User: What surface does this minibinder cover on its target, a TfoX/Sxy family protein from Hyphomicrobiales?

Target: MDAEGLKELFEPFGPVSVKRMFSGHGIYADGWCFALSLRGEIYLRTDAESAAALAAAGSSPFVYERGEKSITTNLWRLIASAYDDPDELKRWSNLALAAARRIGEAKAHKAMARKAKATAPRKKTARKKI

Starting binder: SEKEVKKRNKKLVKFLTKLLKKYVKAGGKKNKKVYKEALKTVDHINTLGLIAYVDATDKKTKKHYMKLARVLDKIVAILNQ

This is the structural model for those sequences.
């Protein structure tokens, strides 16, 4: 599926940017890559909870081989019915965006802490939980 | 680290260059076994690079994976000739 087709598919979820890279496309919302298109399949970014939900719905993760070991990724196949069900597509896409945002924000926070200046936190409650 | 990624990607480019030379030396597309193995290897690295690009948070690391992607695109074009 090309970039135009991907934008049309995700229209019920909302506006997406599509960036061609490698053998596929990265699919972005709010600056986060929440999905990718590879070899005619769409894979969603997941955390533990959304991966469990996708597994229960009959999805499977992208797995690749590294030497003698299999590596299971946090990229799970979009449910086939979602291609024809805008509400279902929207639900899975929102979960994927939430997962991508959480992972990206955790990584950015960690990087900022390493560069660190121990300046006052932005919110009072956040300083106790850092 | 981005420096480790840069070093690994340089090794991958060297590996891919050797793979391409082997492919050409073996007769290219006419050697079905070598062609299929080259396609599978390039595809595997391409998929890993996409995953790594998606997971990277810093611009320098993303840039290193984009450079690898450009090399892979050129190799795919040659394999499809």
């Amino acid at each position: 599926m090309d970039a135009e087709g991907l934008k049309e598919l995700f229209e019920p979820f909302g506006p997406v940017s599509v960036k061609r890279m490698f053998s596929g496309h990265g699919i972005y919302a709010d600056g986060w890559c929440f999905a990718l298109s590879l070899r005619g399949e769409i894979y969603l970014r997941t955390d533990a909870e959304s991966a469990a939900a996708l597994a229960a719905a009959g999805s499977s993760p992208f797995v690749y081989e590294r030497g003698e070991k299999s590596i299971t990724t946090n990229l799970w196949r979009l449910i086939a019915s979602a291609y024809d069900d805008p509400d279902e597509l929207k639900r899975w896409s929102n979960l994927a965006l939430a997962a991508a945002r959480r992972i990206g924000e955790a990584k950015a926070h960690k990087a900022m802490a390493r560069k660190a200046k121990a300046t006052a936190p932005r919110k009072k409650t956040a300083r106790k939980k850092i | 680290s981005e420096k480790e990624v840069k070093k690994r990607n340089k090794k991958l480019v060297k590996f891919l260059t050797k793979l391409l030379k082997k492919y050409v030396k073996a007769g290219g597309k006419k050697n079905k076994k070598v062609y299929k193995e080259a396609l599978k290897t390039v595809d595997h690295i391409n998929t890993l690079g996409l995953i790594a690009y998606v997971d990277a948070t810093d611009k320098k690391t993303k840039k290193h994976y984009m450079k690898l992607a450009r090399v892979l695109d050129k190799i795919v074009a040659i394999l499809n000739q």

Model: Its second and third helices cover mostly strands and loops, where the target's M21, F22, L36, L38, F62 and Y64 form a hydrophobic surface bordered by R39, R45 and K107. All structures and binding outcomes here are computational predictions, not measurements.

User: How does a round with R8E and V54E fare?

Model: Binder R8 has no steady partner, while V54 touches target C33, L36 and R45. The pair ranks far higher and becomes the reference, the design that mutations are added to and compared with. E54 hydrogen-bonds to target Y28, a plausible reason, though neither mutation is tested alone.

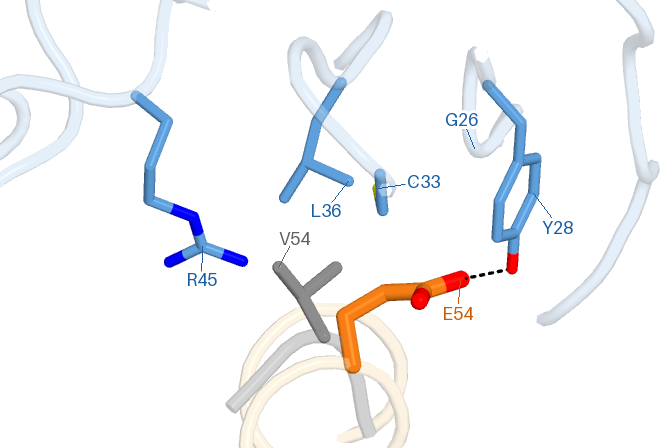
V54E near target Y28, C33 and L36, with the old side chain gray, the new one orange and target residues blue. These views use one predicted model apiece and draw its polar contacts as dashes; only those that persist from model to model count as bonds in the text.

User: What about H44Y, N46D and L48A?

Model: H44 grazes target R39 and E65, N46 touches F22 and hydrogen-bonds to S23, and L48 rests on Y64. The predicted effect is strongly negative. No reliable pose emerges, so lost packing on Y64 is only a guess.

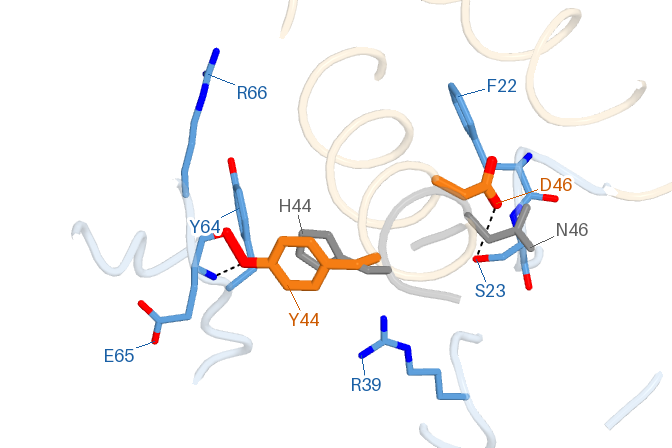
N46D and H44Y near target F22, S23, R39 and E65.

User: And H44D with V71I?

Model: H44 only brushes the target, and V71 has no stable contact. This ranks far lower, with a placement too uncertain to explain why.

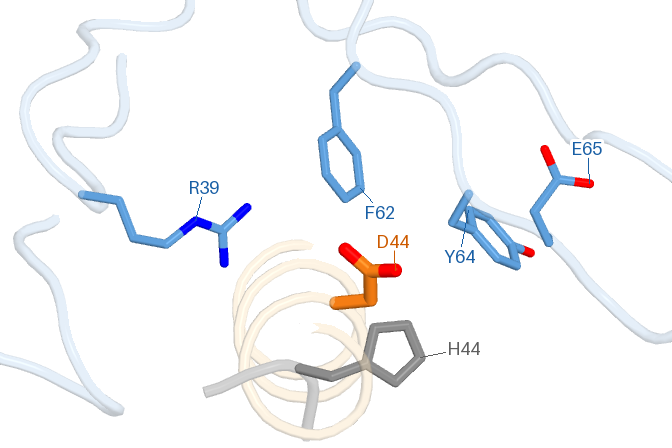
H44D near target R39, Y64 and E65.

User: What do H44K, Y65F and L68M do?

Model: Besides the lightly engaged H44, they replace two residues lying against target F22. They are computed to be highly unfavorable. Both F22 contacts persist and K44 reaches target F62 and Y64, but its positive charge may suit nearby R39 poorly.

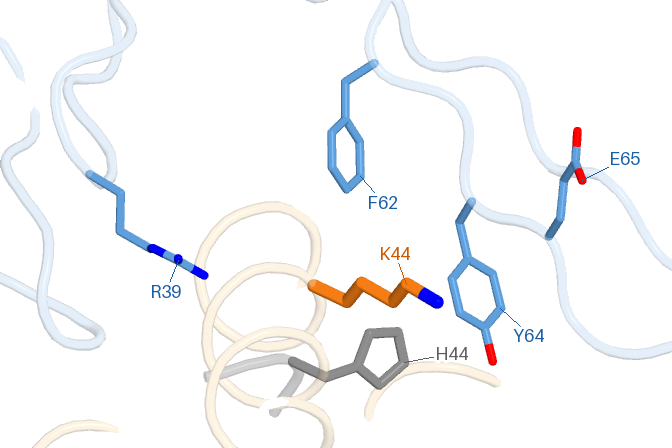
H44K near target R39, F62 and Y64.

User: How about D43E, Y53N and A69F?

Model: D43 forms a salt bridge with target R39, Y53 meets K19 and M21, and A69 touches M21 and F22. The set is predicted to be very damaging. The binder cannot be placed confidently, leaving the cause open.

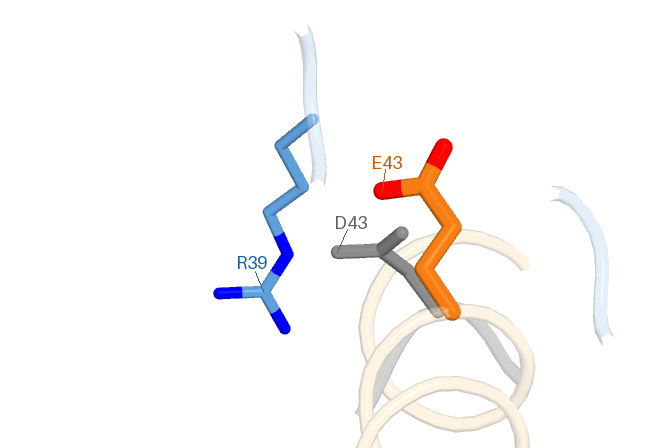
D43E beside target R39, with the variant laid onto the earlier design's pose.

User: And H44N, L50V and A69Q?

Model: H44 skims target R39, L50 nestles among F22, G24, L36 and L38, and A69 meets M21 and F22. The variant ranks much lower. N44 and Q69 add hydrogen bonds to target R39 and the F22 backbone, but the shorter V50 loses G24 and may fit its hydrophobic site less well.

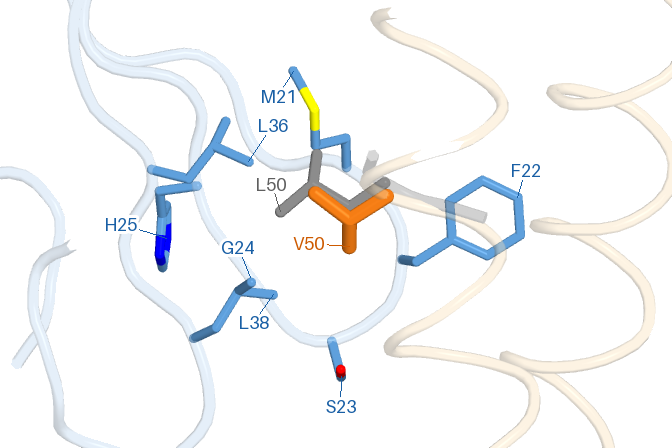
L50V among target F22, G24, L36 and L38.

User: What happens with L50I and A69V?

Model: Both original residues border target F22. The predicted effect is sharply negative, with no dependable pose. Side chains that branch close to the backbone may sit awkwardly in these helices.

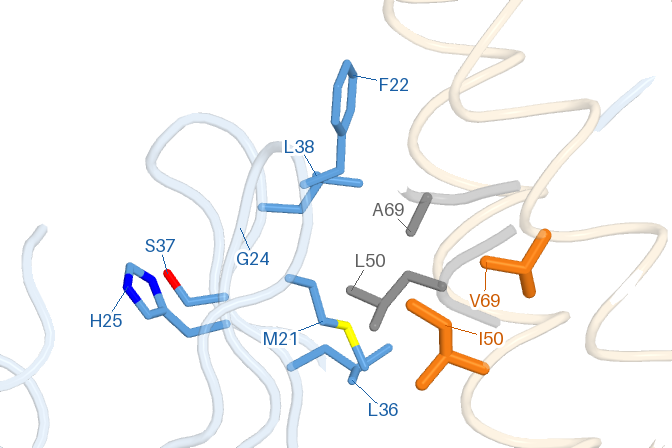
L50I and A69V near target M21, F22 and L36.

User: What of T47Y, Y65L and M66F?

Model: T47 hydrogen-bonds to target R39 and touches F62, while Y65 meets F22 and M66 meets M21. This is computed to be very unfavorable. The arrangement is unresolved, though a bulky tyrosine could crowd threonine's site.

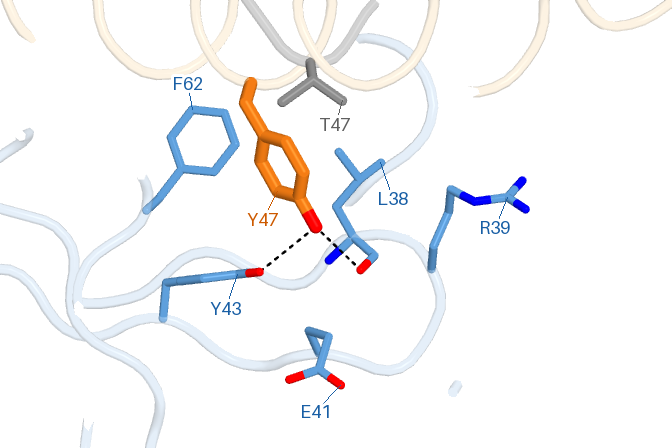
T47Y near target L38, R39 and F62.

User: And a round with K3E, N46Q and K67R?

Model: Only N46 has steady partners, target F22 and S23. The trio is predicted to be advantageous and joins the reference. Q46 touches both without the S23 hydrogen bond, while binder E8 and D73 gain salt bridges to target R66 and R20. The benefit may therefore be indirect.

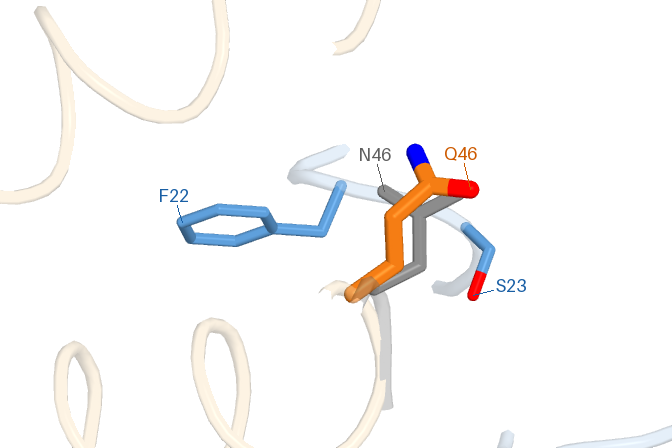
N46Q beside target F22 and S23.

User: How do L48D, E54R and D73R fare?

Model: L48 leans on target Y64, E54 hydrogen-bonds to Y28, and D73 pairs with R20. These mutations are predicted to diminish binding greatly. No trustworthy pose results, but charging a hydrophobic contact and bringing arginines toward target arginines could both hurt.

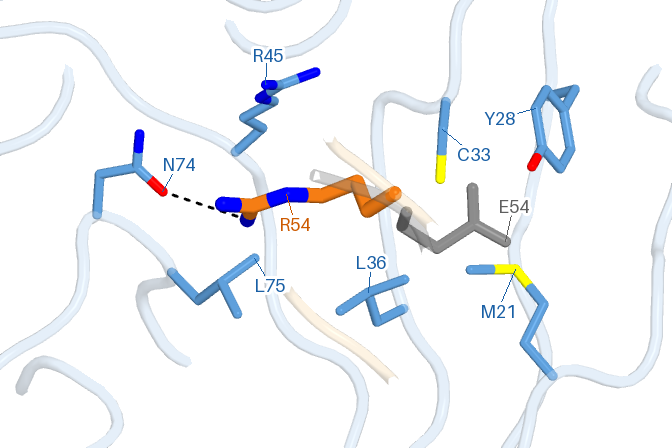
E54R near target Y28, L36 and R45.

User: What about F15E, H44D and I78K?

Model: H44 now hydrogen-bonds to the backbone of target E65, and the other two lack steady partners. This ranks higher and becomes the reference. D44 forms salt bridges with target R39 and R66 and touches Y64, and E15 also pairs with R66. Charge matching probably helps, but H44D ranks far lower alongside V71I in the earlier reference, so context seems to matter.

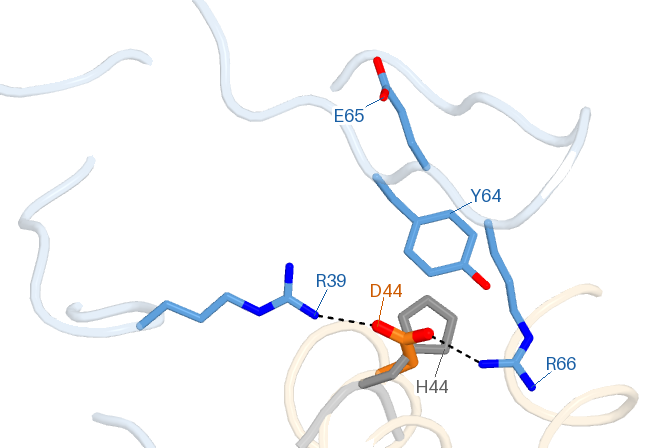
H44D near target R39, Y64 and R66.

User: And A69L with L72D?

Model: A69 and L72 both touch target F22. The predicted effect is negative. L69 keeps that contact, but binder D72, Q46 and L50 lose it, suggesting that the ring prefers nonpolar surroundings.

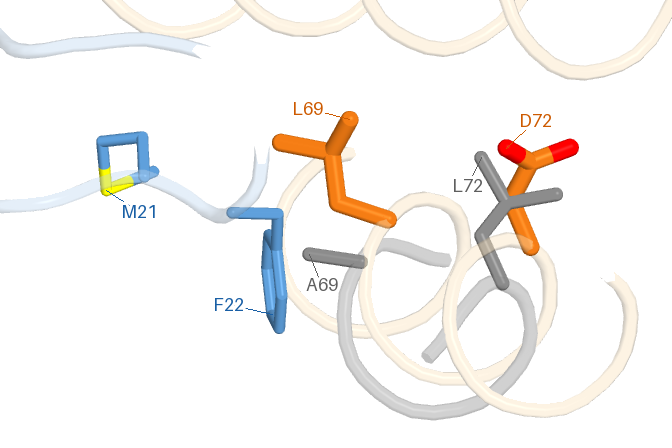
A69L and L72D near target M21 and F22.

User: What follows from E4W, E8D and D43G?

Model: E4 touches target I71, E8 meets Y64, K69 and I71, and D43 pairs with R39. The combination is predicted to be severely damaging. W4 adds contact with target Y64 and D8 pairs with K69, but G43 gives up the R39 salt bridge and may loosen its helix.

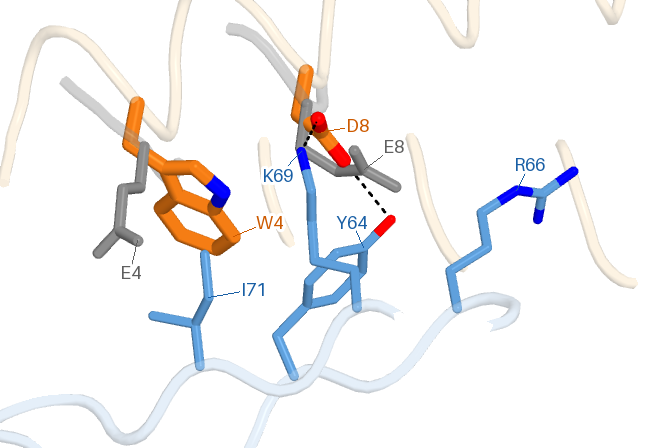
E8D and E4W near target Y64, K69 and I71.

User: How about E4K, T41I and D44N?

Model: E4 rests on target I71, T41 hydrogen-bonds to R66, and D44 bridges R39 and R66. This is computed to be unfavorable. K4 and I41 disengage and N44 makes only glancing contact, probably weakening the polar network around those arginines.

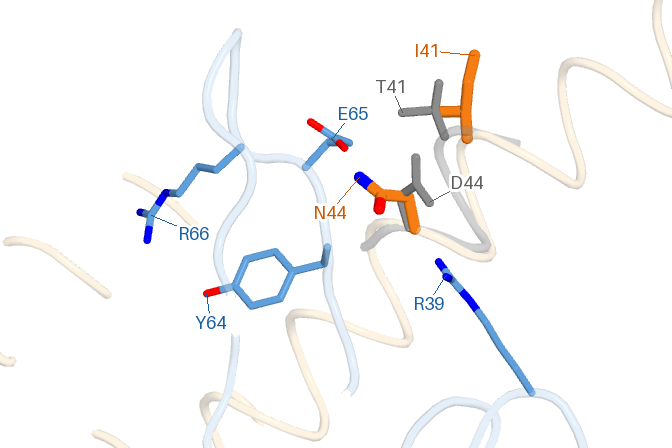
D44N and T41I near target R39 and R66.

User: And L12M, T41N and I51V?

Model: L12 touches target Y64 and R66, T41 also holds R66, and I51 sits against L38, F62 and L75. The design ranks far lower. M12 and N41 have no steady partners and V51 keeps only L75, so reduced packing is a likely cause.

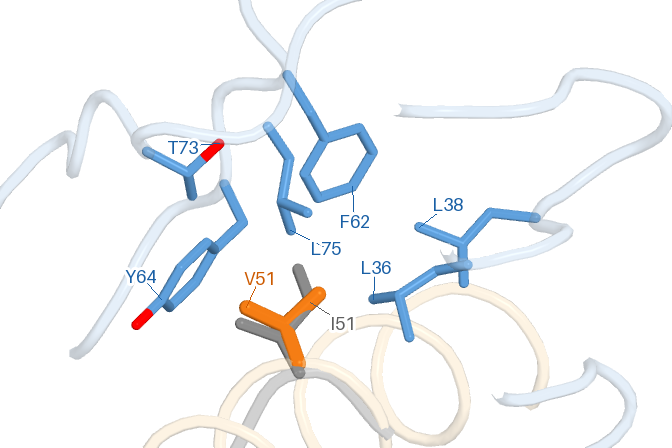
I51V near target L38, F62 and L75.

User: What do D55Y and A69F do?

Model: D55 forms a salt bridge with target R45, and A69 touches F22. The pair is predicted to diminish binding. F69 also reaches target M21, but Y55 loses the salt bridge, which may outweigh that gain.

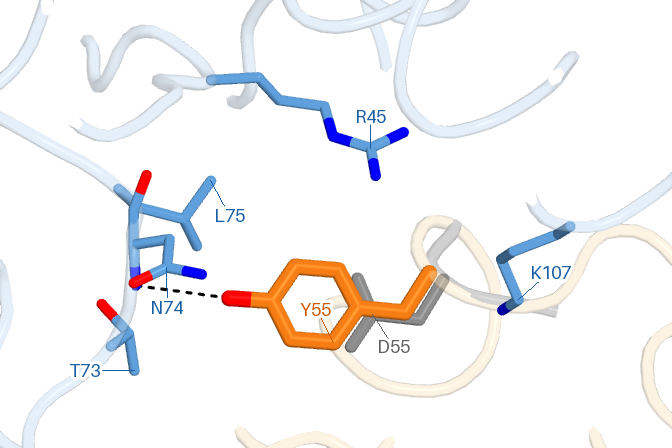
D55Y near target R45 and K107.

User: And L48V, D55E and L68I?

Model: The originals meet target Y64, R45 and F22, respectively. The predicted effect is strongly negative. The replacements keep those partners, so their contacts do not explain it, though binder L12 and E54 lose packing against target Y64 and Y28.

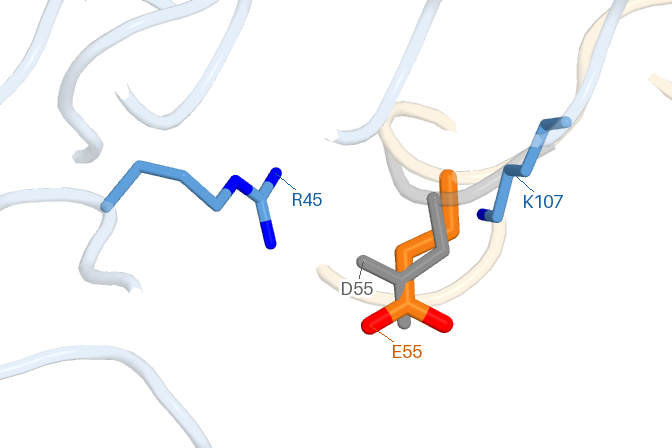
D55E near target R45 and K107.

User: Which design ranks highest overall?

Model: The one carrying K3E, R8E, F15E, H44D, N46Q, V54E, K67R and I78K. It ranks far above the start, with a confidently predicted interface.

Final binder: SEEEVKKENKKLVKELTKLLKKYVKAGGKKNKKVYKEALKTVDDIQTLGLIAYEDATDKKTKKHYMRLARVLDKIVAKLNQ

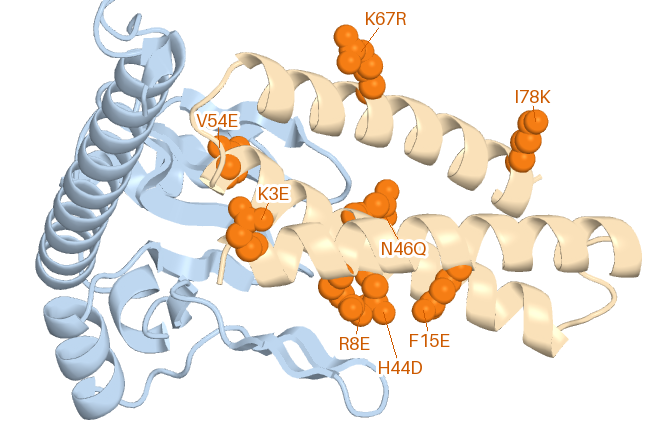
The final complex, with the target pale blue, the binder pale orange and side chains that differ from the start as orange spheres.

User: What does this target want from a binder?

Model: The predictions favor a hydrophobic center with an acidic rim, although mutations come in groups, so individual roles are inferred. In the center, binder L48, L50 and I51 cover target Y64, L36, L38 and F62, while binder Y65, L68, a small A69 and L72 surround target F22.

At the rim, they favor binder D43 and D44 facing target R39, E15 and D44 facing R66, and D55 facing R45. Binder T41, T47, Y53 and E54 supply hydrogen bonds to target R66, R39, K19 and Y28, respectively.

They disfavor designs that remove those acids, put charge at binder positions 48 or 72, or enlarge A69. Even conservative swaps in the center appear in much lower-ranking designs, suggesting that side-chain shape matters alongside hydrophobicity.